# Editing a minibinder against an NlpC/P60 domain protein

The target is an NlpC/P60 domain-containing protein from Spirosomataceae. Its site spans helix, strand and loop, with many basic side chains around a few hydrophobic ones.

Target sequence: MYGQKAYSPRVFVKECKKYIGTPYKFGGNDQRGIDCSGVICNAFSTFDIKIPRVSHQQAETFRTLKKLEKARKGDLVYFKTSGSRINHTGVIVKKKGKRKILFLHASTSGGVRIDDLASDYWKNKFVKVTRPIEYHRSK

Starting minibinder, 77 residues: QNEEEREELRRLKREARRLYREFRRNFGRESPRSQGFRSFYEFFPVESDDPDDFREDMEIFAAHLRRFRRRARRRRQ

A model of the two together, with the target as the first chain:
């Protein structure tokens, strides 16, 4: 059972948005500097949910969706930006149809920011999307 | 969201744009501070079907804007 506060994708995304503008720092954990998997960990900690600290382990924590088209706000996205292992993660913050899937992540060059998954760069690096905790609406 | 709240968002976005120019003057376009602020004002998604989400995003946006304003003026005073 997750803490006193029920998990909500809306609230999870809100917690991630608090880091927008924070500079990138490998291994960082706060507003002075943070990395991609750190944003995700910190946002989950507000629900007392502990997950692995590194992105490739986070990628194995939650259910993988079969189709990106089924993704929604709060789903986690994973990438290989170099090498053979997942090394980057973000969270979907807005989706309008198939062509506008915005995700929040800690960019090494720009800090915590929002990019479009449909862009050539991110589309070509994309590996999978996972859904954190299955929450029944109104149930 | 009602039109009053959307107009407030437009006002905050205009203020953010002016503040970005100040960041560029003080720290340079390519500095991490300027890049972080640019990402904030360009991509903060205050846009939701749920009125409570919209209001919450507005509050977070305004709070960040206040924080960035202090950082833009600060020259270690």
């Amino acid at each position: 059972m997750y803490g006193q506060k029920a998990y909500s994708p809306r609230v999870f995304v809100k917690e991630c948005k608090k880091y927008i503008g924070t500079p990138y720092k490998f291994g960082g954990n706060d507003q002075r500097g943070i990395d991609c998997s750190g944003v995700i960990c910190n946002a989950f900690s507000t629900f007392d949910i502990k997950i692995p600290r590194v992105s490739h382990q986070q990628a194995e924590t939650f259910r993988t969706l079969k189709k990106l088209e089924k993704a929604r706000k709060g789903d986690l996205v994973y990438f290989k930006t170099s090498g053979s292992r997942i090394n980057h993660t973000g969270v979907i913050v807005k989706k309008k149809g198939k062509r506008k899937i915005l995700f929040l992540h800690a960019s090494t060059s720009g800090g915590v920011r929002i990019d479009d998954l449909a862009s050539d760069y991110w589309k070509n690096k994309f590996v999978k999307v996972t859904r954190p905790i299955e929450y029944h609406r109104s149930k | 969201q009602n039109e009053e709240e959307r107009e407030e968002l437009r006002r905050l976005k205009r203020e953010a744009r002016r503040l970005y120019r100040e960041f560029r003057r003080n720290f340079g376009r390519e500095s991490p501070r300027s890049q972080g602020f640019r990402s904030f004002y360009e991509f903060f998604p205050v846009e939701s079907d749920d009125p409570d989400d919209f209001r919450e995003d507005m509050e977070i946006f305004a709070a960040h804007l206040r924080r960035f304003r202090r950082r833009a003026r600060r020259r270690r005073q």

At the start, the binder's Phe40, Phe43 and Phe44, in helix 2 and the following loop, cover target Ile20 and Ile114. Helix 3 presents Asp53, Glu56 and Asp57 to target Arg10, Lys14, Lys17 and Lys73.

Structures and outcomes alike are computed, not measured, with each edit judged by how a predictive model scores the interface. Every candidate is made from the current lead, the best design so far, and compared with it.

## 1. Asp53 to Arg

Binder Asp53, in helix 3, forms salt bridges with target Arg10 and Lys73. Reversing its charge leaves predicted binding about the same. The binder shifts, and Arg53 pairs with target Glu15, though close to the like charge of Lys18. Other salt bridges break while binder Glu47 finds target Lys14, so gains and losses may cancel. The starting design remains the current lead.

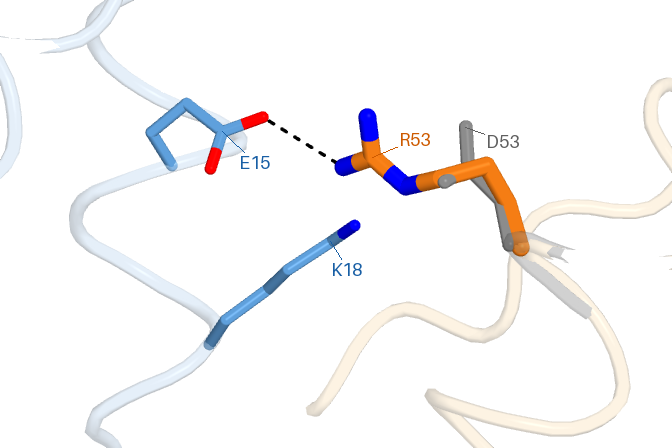
Asp53 to Arg near target Glu15 and Lys18 (blue), with the old side chain gray, the new one orange and the old binder laid onto the new pose. Here and below, any dashes link polar atoms that lie close in one sampled model; the description keeps to bonds found in a majority of the models.

## 2. Gly36 to Gln

In helix 2, binder Gly36 just grazes target Gly21 and Gly110. Glutamine here is expected to hurt. The binder can no longer be placed with confidence, perhaps because the helix passes too close to the target to admit a long side chain.

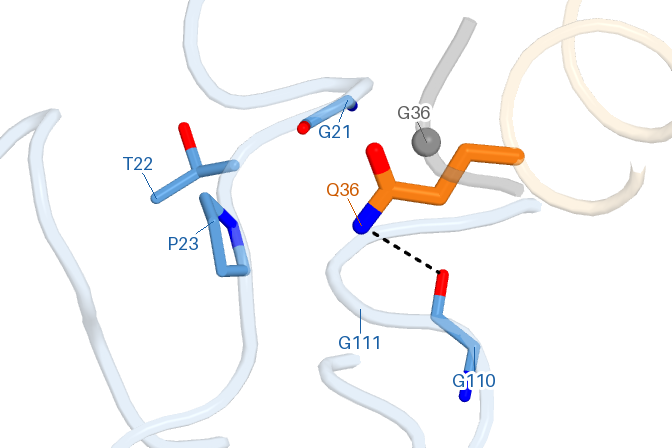
Gly36 to Gln, with target Gly21, Thr22, Pro23, Gly110 and Gly111.

## 3. Phe43 to His

Binder Phe43, also in helix 2, rests against Ile114 on a target strand. With histidine, predicted binding is weaker. No reliable pose emerges, but a smaller, more polar ring is plausibly a poorer partner for isoleucine.

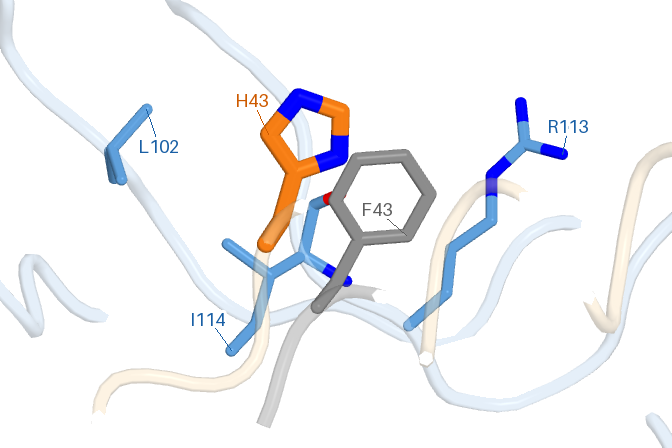
Phe43 to His beside target Leu102, Arg113 and Ile114.

## 4. Ile60 to Arg

Ile60, in the binder's helix 3, lies against target Lys14. The arginine candidate is inferior by the score, and its placement is uncertain. Isoleucine can use the hydrocarbon stem of a lysine as a packing surface, whereas arginine probably brings repulsion to this basic patch.

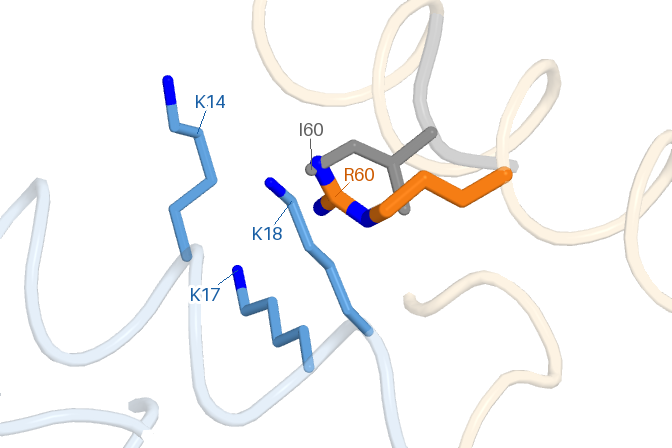
Ile60 to Arg, overlaid on the earlier pose, with target Lys14, Lys17 and Lys18.

## 5. Ser39 to Leu

Binder Ser39 meets target Arg113 from helix 2. Leucine is expected to reduce affinity. There is no dependable pose to inspect, so a poor fit between its branched, nonpolar side chain and these polar surroundings is only a guess.

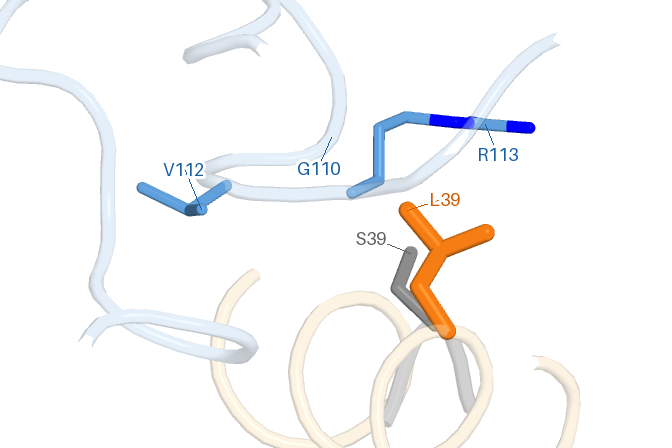
Ser39 to Leu, overlaid on the earlier pose, with target Gly110, Val112 and Arg113.

## 6. Ser39 to Asn and His64 to Leu

Binder Ser39 touches target Arg113, while His64, in helix 3, leans on target Lys18 and hydrogen bonds to its backbone. Together the edits make predicted binding far stronger.

In a shifted pose, Asn39 keeps the Arg113 contact and hydrogen bonds to the backbone of target Ile114, and Leu64 settles against target Ile20. Binder Glu47 trades target Lys96 for Lys73, which binder Asp53 releases. Target Lys14 gains a salt bridge with binder Asp57 and a hydrogen bond with the Asp53 backbone. An amide that reaches the strand and extra hydrophobic cover could both help, but their contributions cannot be separated. This candidate becomes the current lead, carrying both edits forward.

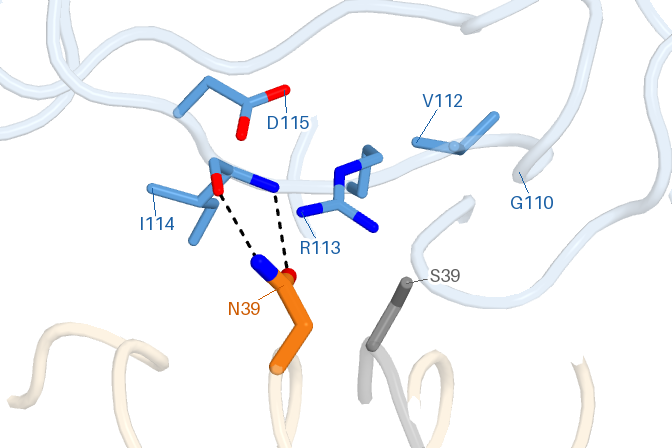
Ser39 to Asn alongside target Val112, Arg113, Ile114 and Asp115.

## 7. Phe43 to Ile and Glu47 to Tyr

Binder Phe43 covers target Ile114, and Glu47, in the binder's loop, pairs with target Lys73. This candidate is far inferior by the score. Ile43 still reaches Ile114, and the Tyr47 backbone hydrogen bonds to target Lys94, but the pose moves. Binder Phe44 leaves target Lys17 and Ile20, and binder Pro45 loses its backbone hydrogen bond to Lys17. Either edit could be unseating the loop.

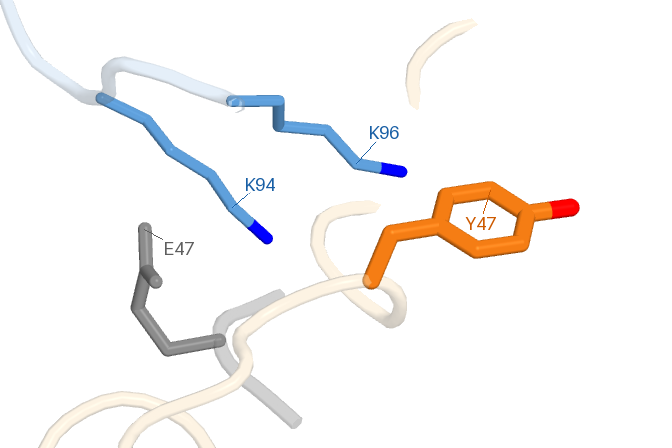
Glu47 to Tyr near target Lys94 and Lys96, with the old binder laid onto the new pose.

## 8. Phe43 to Ile and Asp53 to Glu

Binder Phe43 sits on target Ile114, while Asp53 has a salt bridge with target Arg10 and a backbone hydrogen bond to Lys14. The combination is expected to hurt. Ile43 touches target Leu102 as well as Ile114, and Glu53 turns to target Lys73, which binder Glu47 loses. Binder Pro45 gives up its hydrogen bond to target Lys17 and its contact with Val93. The added packing apparently cannot repay these losses.

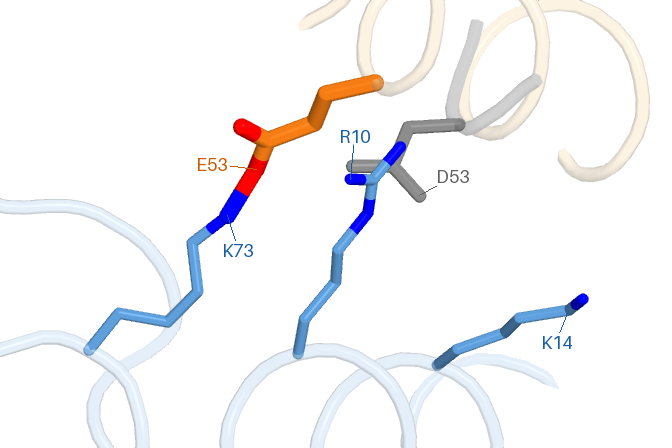
Asp53 to Glu among target Arg10, Lys14 and Lys73.

## 9. Leu64 to Phe

Binder Leu64 nestles against target Ile20. Predicted binding is far weaker with phenylalanine, and no convincing pose is found. Both residues are hydrophobic, which suggests that the rigid, larger ring is a poor shape for this space.

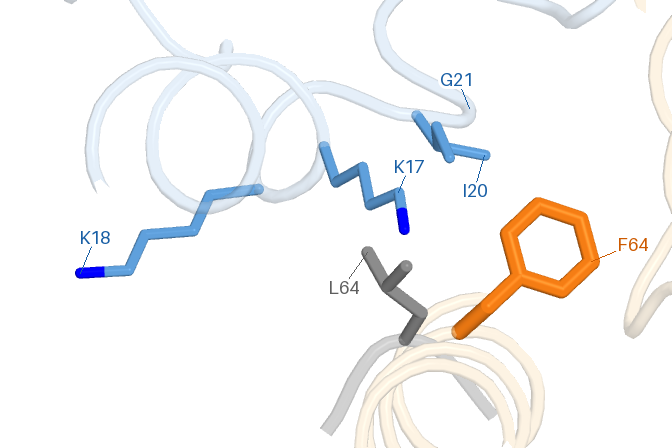
Leu64 to Phe, with target Lys17, Lys18, Ile20 and Gly21.

## 10. Phe43 to Tyr and Arg67 to Tyr

Binder Phe43 contacts target Ile114. Arg67, in helix 3, hydrogen bonds to target Thr22, Gln31 and the backbone of Lys18. The two tyrosines are expected to reduce affinity. Tyr43 touches target Leu102 and Ile114, Tyr67 lies on target Gly21 and bonds to its backbone, and binder Ile60 leaves target Lys18. Losing arginine's spread of hydrogen bonds is a plausible cost, though so is adding a hydroxyl at position 43.

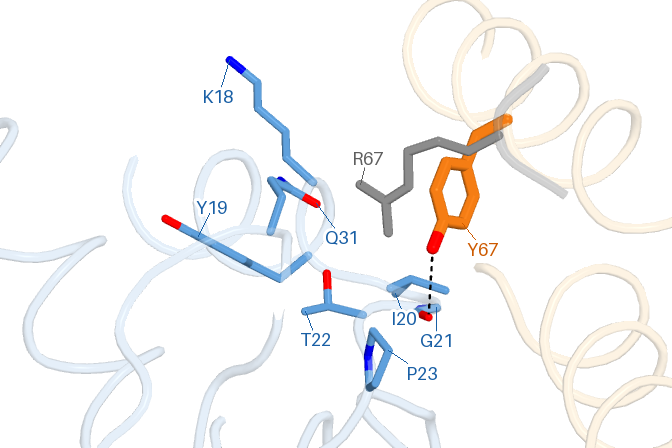
Arg67 to Tyr near target Lys18, Gly21, Thr22 and Gln31.

## 11. Val46 to Arg and Asp53 to Glu

Val46, in the binder's loop, has no consistent target contact, while Asp53 engages target Arg10 and Lys14. By the score, the result is far inferior. Arg46 only brushes target Lys94, Glu53 pairs with target Lys73, and binder Pro45 comes away from target Lys17 and Val93. A positive charge near Lys94 may compound a disturbance from the longer acid.

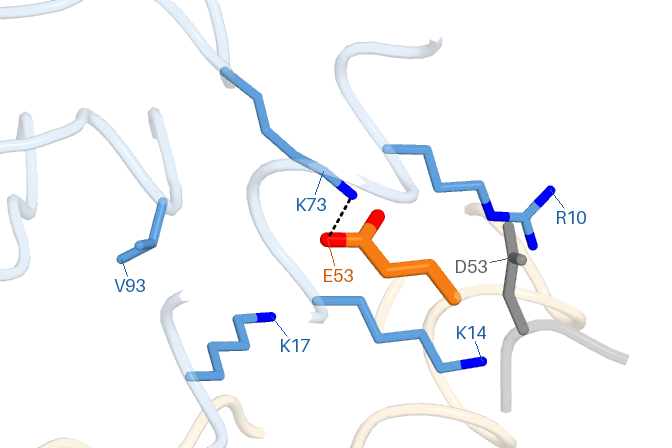
Asp53 to Glu, with target Arg10, Lys14, Lys17, Lys73 and Val93.

## 12. Phe68 to Leu

Binder Phe68, in helix 3, lies over Gly21 in a target loop. Leucine is expected to reduce affinity sharply. It makes no lasting target contact, the pose shifts, and binder Pro45 loses target Lys17 and Val93, although Phe43 gains target Leu102. Glycine leaves the backbone exposed for a flat ring to cover, and that contact probably helps orient the whole binder.

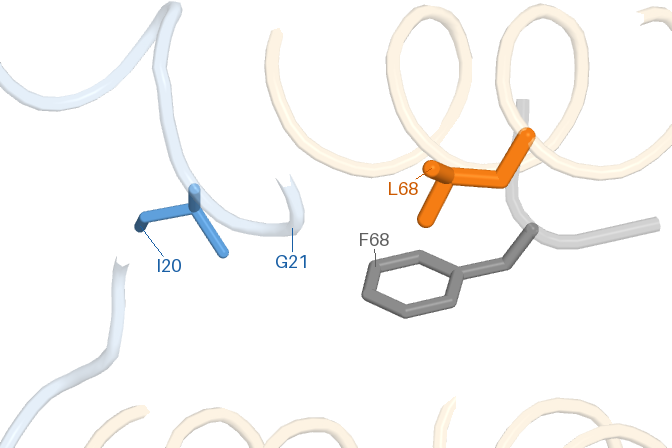
Phe68 to Leu beside target Ile20 and Gly21.

## 13. Phe40 to Trp and Asp57 to Gln

Binder Phe40 presses on target Ile20 from helix 2, and Asp57 bridges target Lys14 and Lys17 from helix 3. Predicted binding becomes much weaker, with no trustworthy pose. Tryptophan may crowd Ile20, and neutral glutamine cannot form salt bridges, so either edit could be responsible.

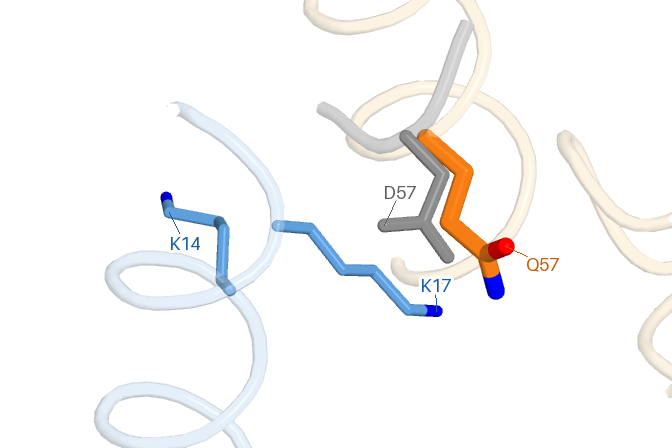
Asp57 to Gln, with target Lys14 and Lys17.

## 14. Glu47 to Tyr and Asp53 to Glu

Binder Glu47 pairs with target Lys73, and Asp53 holds target Arg10 and Lys14. This candidate is inferior by the score. Tyr47 scarcely reaches target Lys94. Glu53 takes over Lys73 and touches Arg10 without a salt bridge, while binder Asp57 loses its pairing with target Lys14. The thinner charge network is a likely cause.

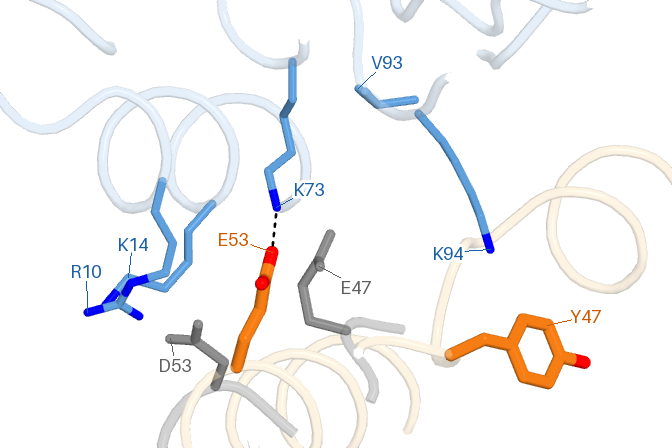
Glu47 to Tyr and Asp53 to Glu, with target Arg10, Lys14, Lys73 and Lys94.

## 15. Asp53 to Glu

Here binder Asp53, the partner of target Arg10 and Lys14, is lengthened on its own. The edit is expected to hurt. Glu53 pairs with target Lys17 and Lys73 instead. The binder's loop rearranges, with Phe44 reaching target Ile114, Val46 and Glu47 meeting target Lys94, and Pro45 losing target Lys17 and Val93. Since the charge is unchanged, aspartate's shorter reach seems to suit this pose better. The edit may also explain part of the losses in candidates 8, 11 and 14.

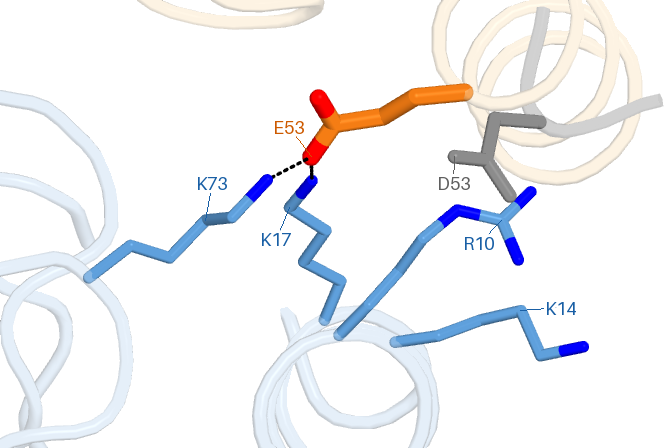
Asp53 to Glu among target Arg10, Lys14, Lys17 and Lys73.

## 16. Phe37 to Leu

Binder Phe37 belongs to helix 2 and makes no consistent contact with the target. Leucine is expected to enhance affinity. It has no steady target partner either, but binder Leu64 gains a contact with target Lys18. The helices may settle differently against each other, though the contacts do not establish why the edit helps. This candidate becomes the current lead, adding Leu37 to Asn39 and Leu64.

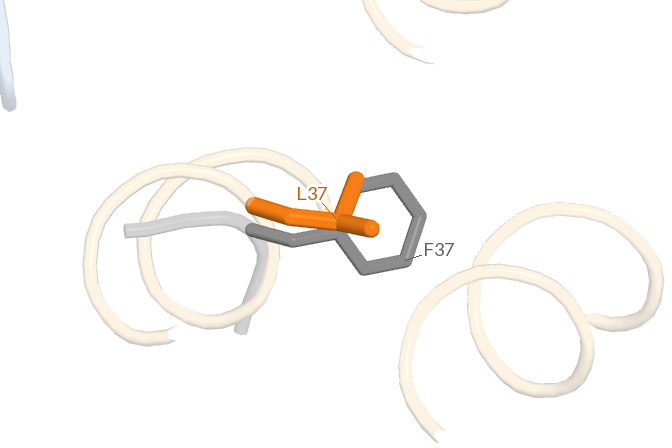
Phe37 to Leu, with no target residue near enough to be drawn.

## 17. Arg29 to Glu and Glu56 to Asp

Arg29 sits in a binder loop with no regular target contact, while Glu56, in helix 3, forms salt bridges with target Arg10 and Lys14. Predicted binding is essentially unchanged. Glu29 stays out of the interface, and Asp56 keeps Lys14 but not Arg10. Target Lys14 also loses its hydrogen bond with binder Asp53 and its salt bridge with Asp57. The network appears to have some slack, unless the edits offset each other. Neither is carried forward.

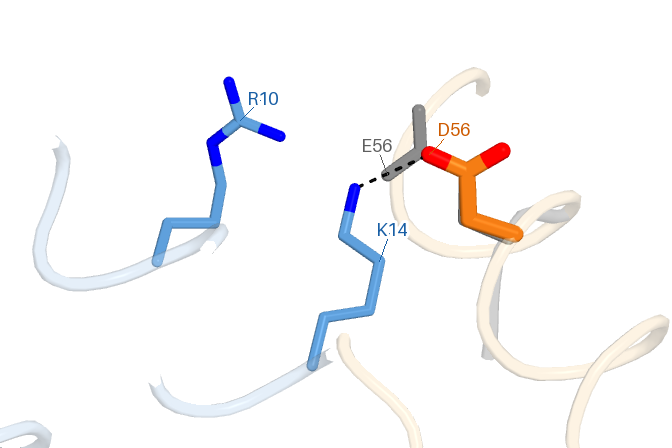
Glu56 to Asp beside target Arg10 and Lys14.

## 18. Phe40 to Tyr and Glu56 to Lys

Binder Phe40 rests on target Ile20, and Glu56 pairs with target Arg10 and Lys14. These edits are expected to hurt badly, and the binder has no well-defined placement. Lysine would face positive charges, and the tyrosine hydroxyl may sit poorly against isoleucine, but neither effect is isolated.

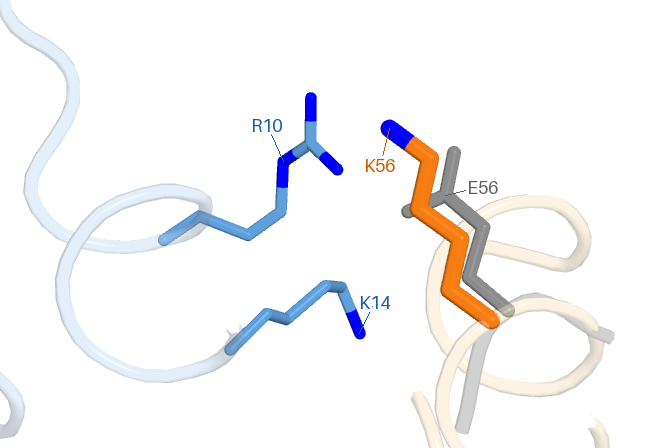
Glu56 to Lys, overlaid on the earlier pose, with target Arg10 and Lys14.

## 19. Asp53 to Glu and Glu56 to Asp

These binder acids both engage target Arg10 and Lys14, and the edits exchange their lengths. Predicted binding is weaker. Both still pair with Arg10, and Asp56 also with Lys14, but position 53 loses its backbone hydrogen bond. Binder Glu47 moves from target Lys73 to Lys94, Asp57 loses target Lys14, and Leu64 leaves target Lys18. With net charge conserved, the placement of the acids again seems to matter.

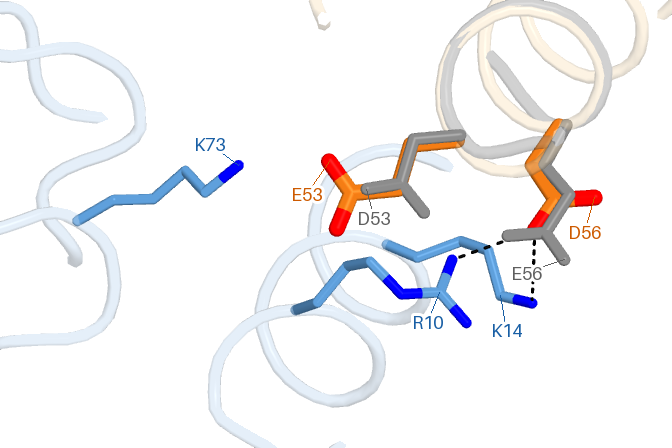
Asp53 to Glu and Glu56 to Asp, with target Arg10, Lys14 and Lys73.

## What the target wants from a binder

The best design is candidate 16, which carries Phe37 to Leu, Ser39 to Asn and His64 to Leu. It is far superior to the start by the score, and its interface is predicted with confidence.

Final sequence: QNEEEREELRRLKREARRLYREFRRNFGRESPRSQGLRNFYEFFPVESDDPDDFREDMEIFAALLRRFRRRARRRRQ

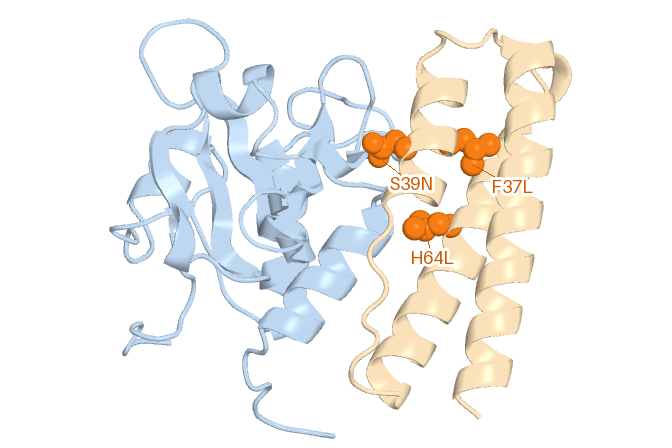
The final complex, with the target pale blue, the binder pale orange and side chains that differ from the start as orange spheres.

The predictions favor a closely fitted hydrophobic centre. Binder Phe40, Phe44 and Leu64 gather around target Ile20, Phe43 covers target Ile114, and Phe68 lies on target Gly21. Binder Pro45 sits among target Lys17, Val93, Lys94 and Ile114. It is never edited, but loses contacts in several inferior candidates. Away from direct contact, leucine is preferred to phenylalanine at binder position 37.

Around that centre, the predictions favor acids facing the basic surface: binder Asp53, Glu56 and Asp57 against target Arg10, Lys14 and Lys17, and Glu47 against target Lys73. Aspartate appears tolerable at 56, and nonpolar Ile60 suits the stems of target Lys14 and Lys18. Binder Asn39, Arg67 and Arg71 add hydrogen bonds to the target backbone at Ile114, Lys18 and Gly21, respectively.

Single edits to the binder argue against glutamine at 36, leucine at 39 or 68, histidine at 43, glutamate at 53, arginine at 60 and phenylalanine at 64. Paired edits argue less firmly against enlarging Phe40, replacing Phe43 or Arg67, putting arginine at 46, or removing the negative charge at 47, 56 or 57. In these predictions, matching charge or hydrophobicity is not enough, and side chains also need the length and shape that keep the binder seated.